An antibody Fv against a Dyadobacter acyl carrier protein

The surface this antibody covers is made of helical stretches of a Dyadobacter acyl carrier protein and the loops beside them, where acidic and amide side chains mix with a few hydrophobic ones. All the structures and binding outcomes here are computational estimates, and none has been measured.

The target sequence is: MEVESDMKQILISRFQIAKDVITSEAEFKKDLGLDSLDVMELVIELENVFNIHIADEDAASILTFGDAVTCVQAGIRP

The starting heavy and light variable domains are: VH: QVQLVESGAEVKKPGSSVKVSCKASGGSFSSQAISWVRQAPGQGPEWMGGIVLILDKAKYAPKFQGRVTITADDFAGTVYMELSSLRSEDTAMYYCAKNGEGNRPRGFAVWGKGTTVTVSS VL: QSVLTQPPSVSAAPGQKVTISCSGSSSNIGGNGVSWYQQLPGTAPKLLIYDNNKRPSGIPDRFSGSKSGTSATLGITGLQTGDEADYYCGTWQSILDGNVVFGGGTKLTVL

Modelled complex:
Amino acid sequence: MEVESDMKQILISRFQIAKDVITSEAEFKKDLGLDSLDVMELVIELENVFNIHIADEDAASILTFGDAVTCVQAGIRP
Amino acid sequence: QVQLVESGAEVKKPGSSVKVSCKASGGSFSSQAISWVRQAPGQGPEWMGGIVLILDKAKYAPKFQGRVTITADDFAGTVYMELSSLRSEDTAMYYCAKNGEGNRPRGFAVWGKGTTVTVSS
Amino acid sequence: QSVLTQPPSVSAAPGQKVTISCSGSSSNIGGNGVSWYQQLPGTAPKLLIYDNNKRPSGIPDRFSGSKSGTSATLGITGLQTGDEADYYCGTWQSILDGNVVFGGGTKLTVL
Repeated sequence: MEVESDMKQILISRFQIAKDVITSEAEFKKDLGLDSLDVMELVIELENVFNIHIADEDAASILTFGDAVTCVQAGIRP
Repeated sequence: QVQLVESGAEVKKPGSSVKVSCKASGGSFSSQAISWVRQAPGQGPEWMGGIVLILDKAKYAPKFQGRVTITADDFAGTVYMELSSLRSEDTAMYYCAKNGEGNRPRGFAVWGKGTTVTVSS
Repeated sequence: QSVLTQPPSVSAAPGQKVTISCSGSSSNIGGNGVSWYQQLPGTAPKLLIYDNNKRPSGIPDRFSGSKSGTSATLGITGLQTGDEADYYCGTWQSILDGNVVFGGGTKLTVL
């Protein structure tokens, strides 16, 4: 399973974000231009695509793309 | 609230191909992950493969790799499964299925009614 | 051969309890959530249990699930004649993982 590359594709396809700005350190709000609703929609999409559950408190602590990748990887291997 | 409807029953000859459609309605099509599951008479379900629509990425069970192709048409709201080199063993009920809305339940919560493919000489 | 092994049949009287086993390996039941399906004659399967022990909305609590190691169990209490059906276990991870497998089924007869 190619979690990071699939997550990049979701950002590109759903949110129209350029591939080269999606780095591990990129902040969803500051660097990728997502508002709070966009981040919530992203979390829902990640749960659906990867068939995982992300608790609200874990979702609230996601700041960067790297944080999201770590969160999804942890959800796959509980 | 997503509903799945497969295309009508088909009768095919050995060696031919079949393409079955699955119309998804009642939700956002691009956010769906749709699987194809078949069930031969008197047997358990068998996962053939599925497609994650936001990624346009299909995966197939090893048994069907090379014979099955799963594709989608976003404008038609429809997923397709094509099975080639048909044999009598491919006679089965074919379902499309998906998990629940918002990734719950994790399992096939939504099923189409199924469509029969019969392979006979 | 089905990847997951279930007994071919079980039976019990109305009002009784029955359990249906599902046996797999570390690569399926051991690492993935278990789901259970009821299939009434002439219908599509219906999800009864997901994530080992959770019920979708509308499934009564007389249906229960559990998992231990590489085995899973469906429990049905207060059997009704309408519970007579085929029951399948399955495992689930992401479609991207490609490891979606099912049992061969168990026919439940309510005598």

Numbering runs sequentially along each chain rather than by an antibody scheme. Antibody residues are labelled heavy or light, and unlabelled residues are the target's.

In the starting model, CDR-H2 lays heavy V52 on V49, heavy I54 on I10 and S13, and heavy L55 on D6 and Q9, while heavy K57 forms a salt bridge with D6. The heavy S31 backbone and heavy N99 hydrogen bond to N48. Further along CDR-H3, heavy N103 bonds to the backbone of E47 and I52, heavy R104 to H53, and heavy R106 to the backbone of N51. From CDR-L3, light W92 also meets N51, and light L96 rests on M1 and F50. Each variant is built on the incumbent, the best design so far, and compared with it.

We begin with L to Y at heavy position 55 and R to A at heavy position 106. The short version: worse predicted binding. The leucine lay against D6 and Q9, and the arginine both touched N51 and bonded to its backbone. The variant has no reliable docked position, so its new contacts cannot be read. A bulky ring might crowd the helix, and alanine cannot supply the side-chain hydrogen bond, but the two effects are inseparable here. The starting design stays.

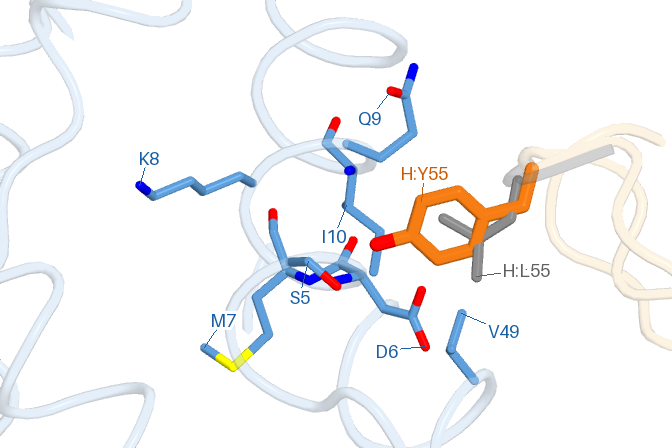
L to Y at heavy position 55, overlaid on the earlier pose near D6, Q9 and I10, with the old side chain gray, the new one orange and target residues blue. Throughout, dashed lines are the polar contacts of just the one model drawn; a bond that most other predictions lack is treated as absent in the text.

W to F at light position 92 is predicted to strengthen binding. Tryptophan packed against N51 and hydrogen bonded to it, whereas phenylalanine, lacking the indole NH, keeps only the packing. That bond is evidently dispensable in the model. The smaller ring may fit more comfortably, though the contacts alone do not explain the gain. This becomes the incumbent.

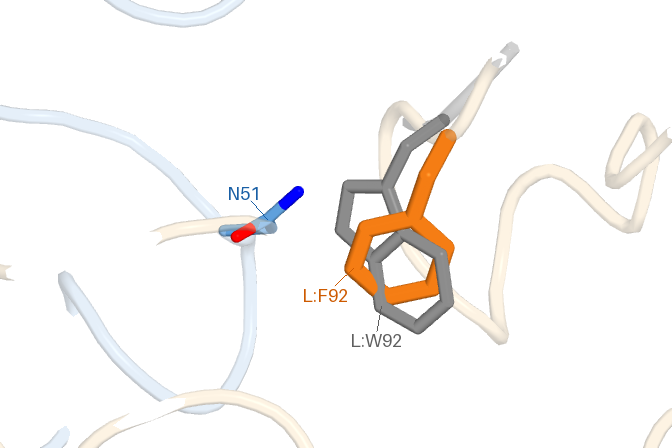
W to F at light position 92, beside N51.

Given N to T at heavy position 99, F to P at light position 92 and L to I at light position 96, the variant is expected to fall short of the incumbent. Heavy N99 by now only grazes N48 and N51, but light F92 and light L96 rest on N51 and on M1 and F50, respectively. The model cannot place the variant with confidence. Proline removes the ring and constrains the loop, and isoleucine moves the branch toward the backbone, so either could disturb CDR-L3. None of the three is kept.

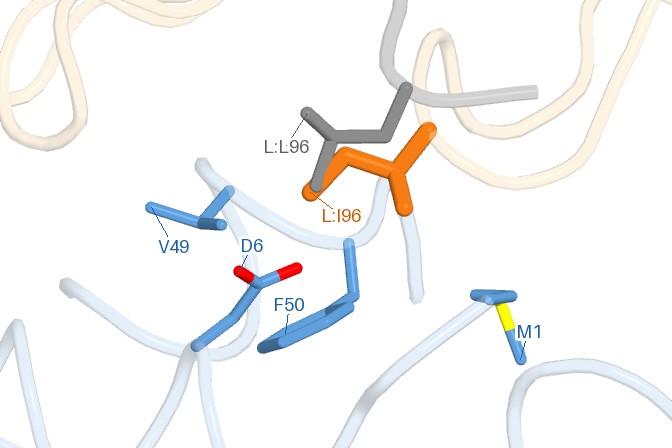
L to I at light position 96, with M1, D6, V49 and F50.

Next come three heavy-chain substitutions: A to G at position 33, E to D at 101 and R to N at 106. Put simply, they are predicted to make the antibody stick more tightly. Position 33 loses its faint touch on N48, position 101 has no steady contact before or after, and asparagine at 106 merely brushes N51, where arginine packed. The gains lie elsewhere, with heavy Q32 settling on N48 and heavy R104 on I52. Perhaps smaller side chains let the loops reseat, but no single one can take the credit. All three carry forward.

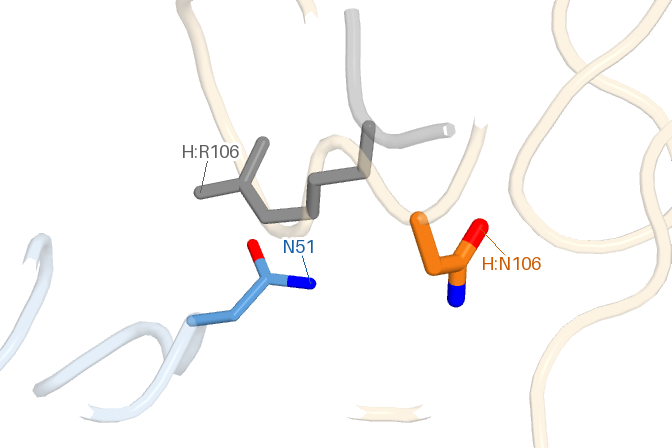
R to N at heavy position 106 near N51, with the old binder overlaid on the new pose.

The variant with S to G at heavy position 30 and N to E at heavy position 99 is predicted to bind less strongly. Neither residue at 30 holds the target. The glutamate turns a glancing contact with N51 into a hydrogen bond, and heavy I54 gains packing on I10, so the contacts do not account for the loss. Added negative charge near an acidic target is one possible cost. The incumbent stands.

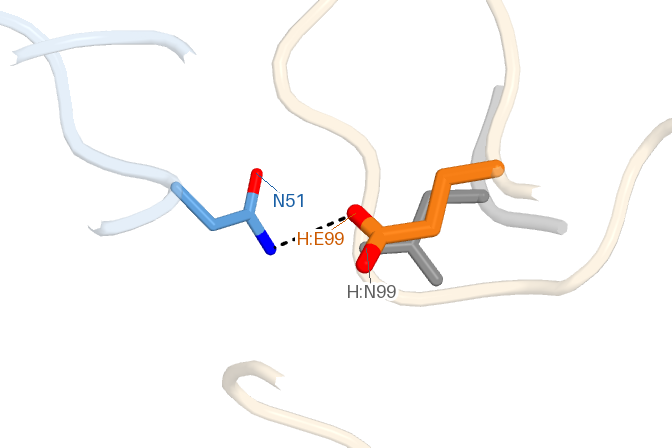
N to E at heavy position 99, beside N51.

For R to S at heavy position 104, L to M at light position 96 and D to R at light position 97, the short version is much worse predicted binding. Serine gives up the arginine's packing on I52. Methionine leaves M1 and F50 and barely reaches D6, while the new arginine trades the aspartate's contact with M1 for packing and a backbone hydrogen bond at I76. Heavy I54 picks up I10 and heavy N106 bonds to N51, but heavy K57 stops packing on D6 and light Q93 loses its bond to the F50 backbone. The new contacts apparently cannot replace the old, and the set is dropped.

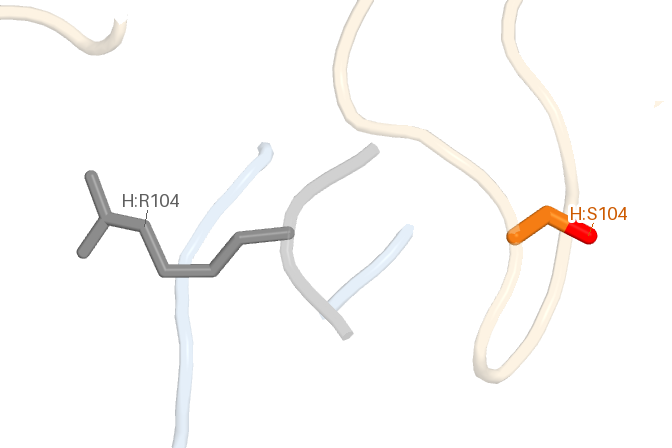
R to S at heavy position 104, with the old binder overlaid on the new pose and no target residue close enough to draw.

S to E at heavy position 31, L to D at heavy position 55 and N to T at light position 32 are together predicted to weaken binding greatly. In the incumbent, heavy S31 hydrogen bonds to E45 and touches N48, heavy L55 lies on D6 and Q9, and light N32 has no lasting contact. No dependable pose emerges for the variant. The heavy-chain substitutions put carboxylates where E45 and D6 would face them, so repulsion is a reasonable suspicion. Nothing is retained.

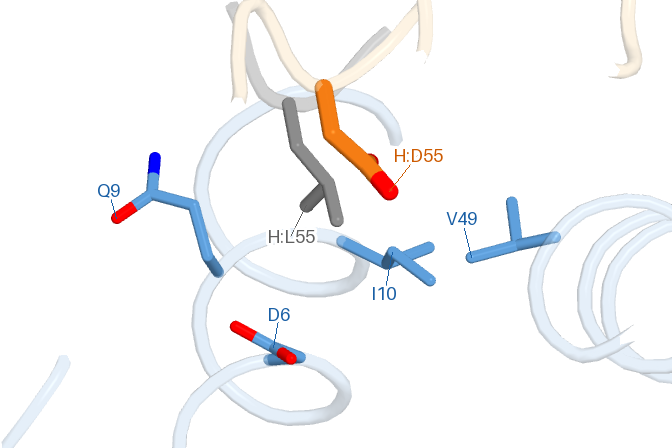
L to D at heavy position 55, overlaid on the earlier pose near D6, Q9, I10 and V49.

Given N to E at heavy position 99 on its own, the variant is expected to trail the incumbent. This time glutamate only skims N51, as asparagine did. Heavy P105 gains packing on N51, while heavy K57 loses its packing on D6. Glutamate thus carries a predicted cost with or without the hydrogen bond seen earlier, which would fit an unwelcome charge. Asparagine stays.

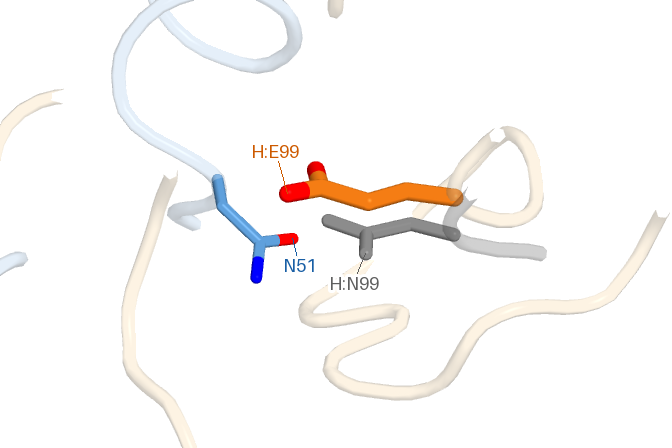
N to E at heavy position 99 as a single substitution, with N51.

Now take L to F at heavy position 55, K to L at heavy position 57 and R to Q at heavy position 104. Put simply, the antibody is expected to stick far less tightly. The original residues supplied packing on D6 and Q9, the salt bridge to D6, and packing on I52, and the variant's placement is too uncertain to say what survives. Leucine cannot form that salt bridge, and losing two positive charges probably suits this acidic surface poorly. All three are discarded.

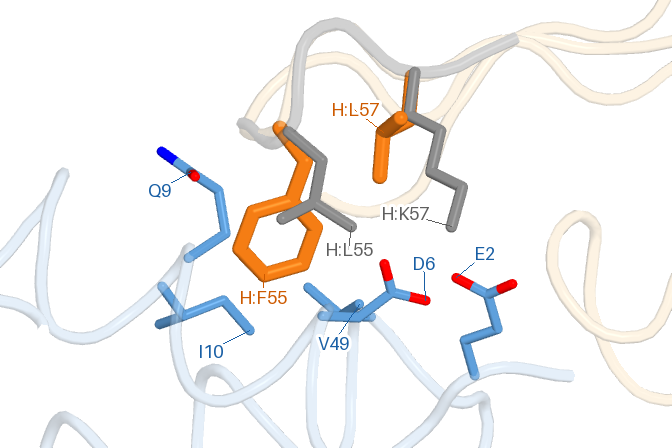
L to F at heavy position 55 and K to L at heavy position 57, overlaid on the earlier pose near E2, D6 and Q9.

The variant with S to A at heavy position 31, P to S at heavy position 105 and G to S at light position 31 is predicted to bind more strongly. Alanine forfeits the bond to E45 and barely meets N48, and light position 31 remains without steady contact. But where proline only grazed N51, heavy S105 makes a backbone hydrogen bond to it. Heavy R104 adds another, and heavy N103 bonds to E47 and packs on I52. Replacing proline frees a backbone NH and loosens the loop, a plausible but unisolated source of the gain. This is the new incumbent.

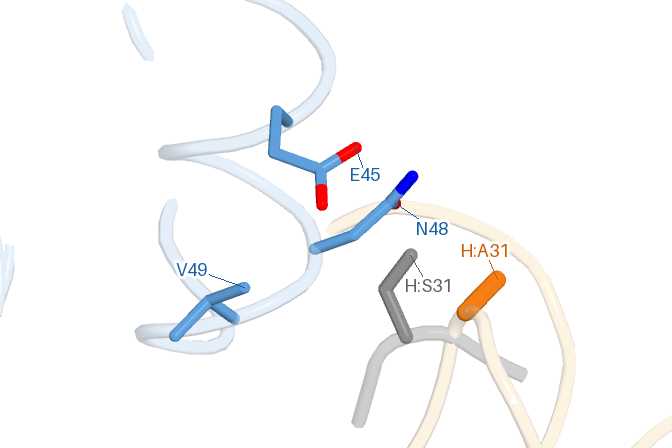
S to A at heavy position 31, with E45, N48 and V49.

The short version for I to R at heavy position 54: much worse computed binding. In the incumbent, the isoleucine packs against E45, so arginine might seem a natural partner, yet the model finds no convincing way to dock it. The site probably suits a compact hydrophobe better than a long, charged chain. Isoleucine stays.

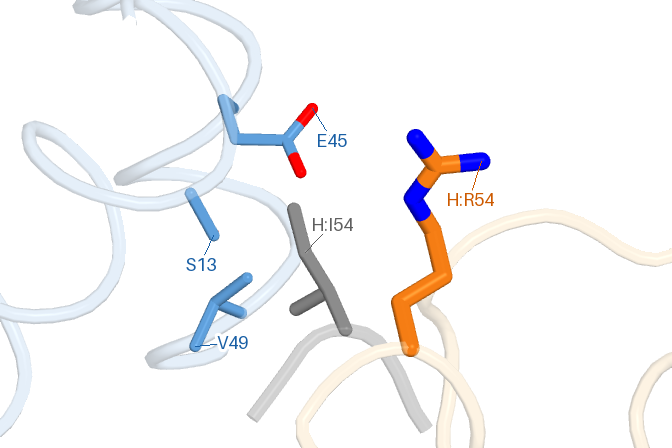
I to R at heavy position 54, overlaid on the earlier pose near S13, E45 and V49.

A to S at heavy position 31, with G to Y at heavy position 102, is predicted to strengthen binding. The restored serine regains its hydrogen bond to E45. Tyrosine makes no steady contact where glycine brushed N48 and N51, and the recently gained contacts of heavy N103 with E47 and I52, and of the heavy R104 backbone with N51, disappear. The hydroxyl may help, or tyrosine may shape the loop, and this pair cannot tell us which. Both carry forward.

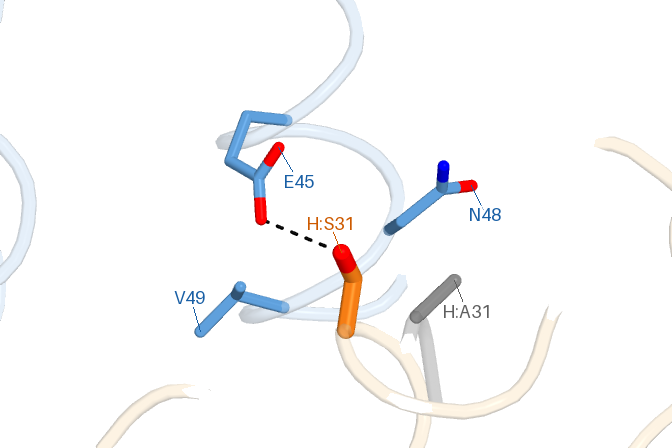
A to S at heavy position 31, with E45, N48 and V49.

Given L to P at light position 96, the variant is expected to fall far short of the incumbent. Leucine covers the hydrophobic pair M1 and F50, and with proline there is no trustworthy pose. Proline has less reach and restricts the backbone, either of which could undo that packing. It is rejected.

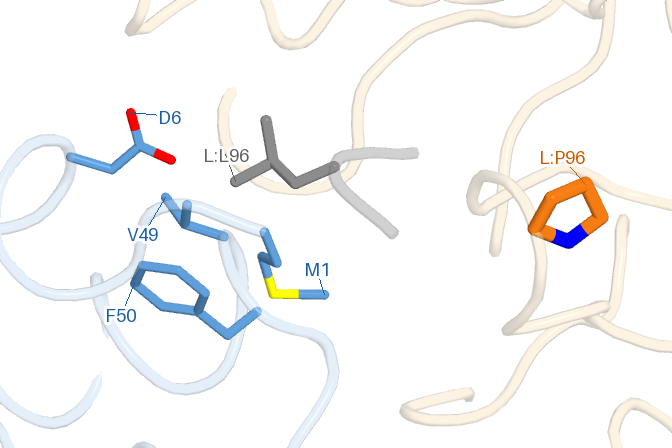
L to P at light position 96, overlaid on the earlier pose near M1, D6, V49 and F50.

Put simply, S to L at heavy position 105 is expected to make the antibody stick less tightly. The backbone bond to N51 survives, and heavy R104 regains its own, but heavy N103 loses both its hydrogen bond and its packing at H53. The larger side chain seems to shift the loop at the expense of that contact. Serine remains.

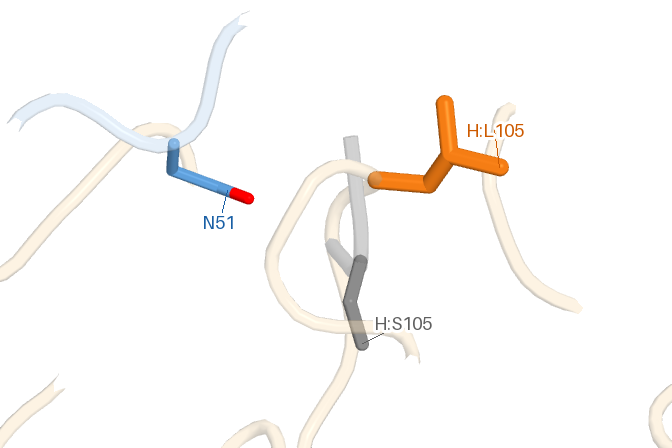
S to L at heavy position 105, beside N51.

The variant with S to D at heavy position 31, K to L at heavy position 57 and L to V at light position 96 is predicted to bind far less strongly. These positions held the bond to E45, salt bridges to both E2 and D6, and the packing on M1 and F50. The variant's docking is unresolved, but each substitution is suspect: aspartate could repel E45, leucine has no charge, and valine is shorter. The incumbent is unchanged.

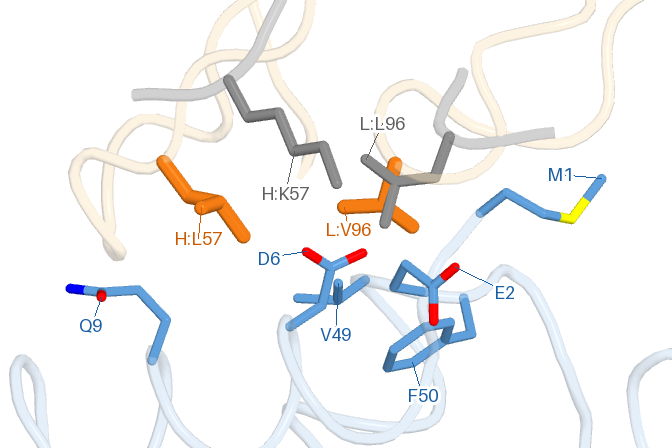
L to V at light position 96 and K to L at heavy position 57, with M1, E2, D6 and F50.

For L to N at light position 96, the short version is much worse predicted binding. Again the model cannot settle on a complex. Asparagine is close to leucine in size and branching but polar, which suggests that M1 and F50 need a nonpolar partner as well as a good fit. Leucine is retained.

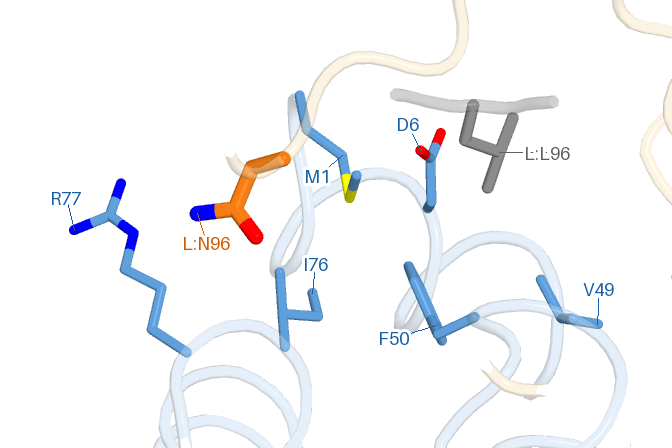
L to N at light position 96, overlaid on the earlier pose near M1, V49, F50 and I76.

S to P at heavy position 31, with D to S at light position 97, is predicted to weaken binding sharply. Proline packs on N48 but gives up the bond to E45, and serine only grazes M1, where aspartate packed. Heavy R104 gains a backbone bond to N51, apparently too little to compensate. Since an earlier variant improved without the E45 bond, proline's rigidity or the loosened hold on M1 may matter too. Neither is kept.

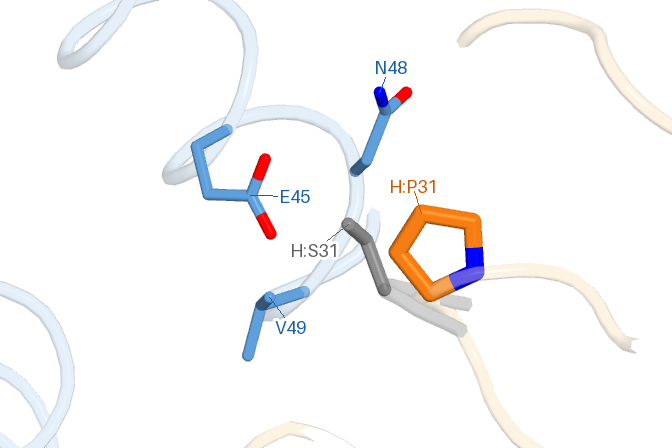
S to P at heavy position 31, with E45, N48 and V49.

The best design overall is the one that restored heavy S31 and introduced heavy Y102. It has a confidently modelled interface and is predicted to bind far better than the start. It differs from the start by heavy G33, D101, Y102, S105 and N106, and light S31 and F92.

Its sequences are: VH: QVQLVESGAEVKKPGSSVKVSCKASGGSFSSQGISWVRQAPGQGPEWMGGIVLILDKAKYAPKFQGRVTITADDFAGTVYMELSSLRSEDTAMYYCAKNGDYNRSNGFAVWGKGTTVTVSS VL: QSVLTQPPSVSAAPGQKVTISCSGSSSNIGSNGVSWYQQLPGTAPKLLIYDNNKRPSGIPDRFSGSKSGTSATLGITGLQTGDEADYYCGTFQSILDGNVVFGGGTKLTVL

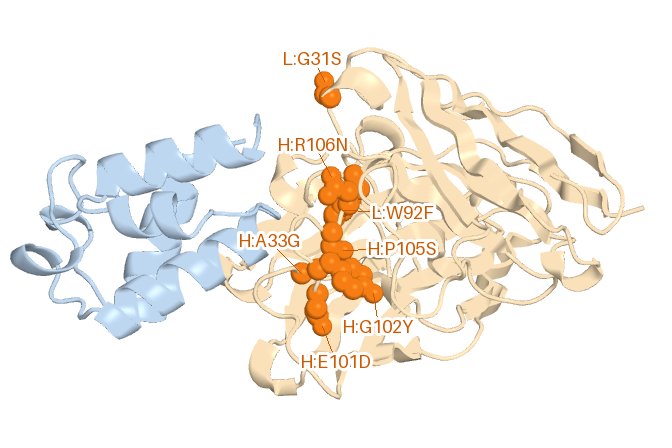
The whole final complex, with the target pale blue, the binder pale orange and side chains that differ from the start as orange spheres.

What the predictions favor against this target is nonpolar packing alongside well-placed polar contacts. The clearest preference is leucine at light position 96, on M1 and F50: proline and asparagine each fare badly alone, and isoleucine, methionine and valine appear only in losing combinations. Heavy position 54, which ends up against R14, favors isoleucine over arginine. With less certainty, because they were changed only in groups, the models favor leucine at heavy 55 on D6 and Q9, lysine at heavy 57 for E2 and D6, arginine at heavy 104 on I52 and H53, and aspartate at light 97 on M1.

Around the polar residues, the predictions favor a small serine at heavy 31 facing E45, another at heavy 105, whose backbone bonds to N51, and phenylalanine over tryptophan at light 92. Heavy Q32 on N48, heavy N103 on H53 and light Q93 at F50 and N51 complete the modelled interface, though none was varied. The things to avoid are new acids at heavy 31, 55 or 99, loss of the positive charges at heavy 57 and 104, leucine's bulk at heavy 105, and new prolines at contact positions. An extra hydrogen bond is not enough in itself, since several variants gain one and are still predicted to bind worse.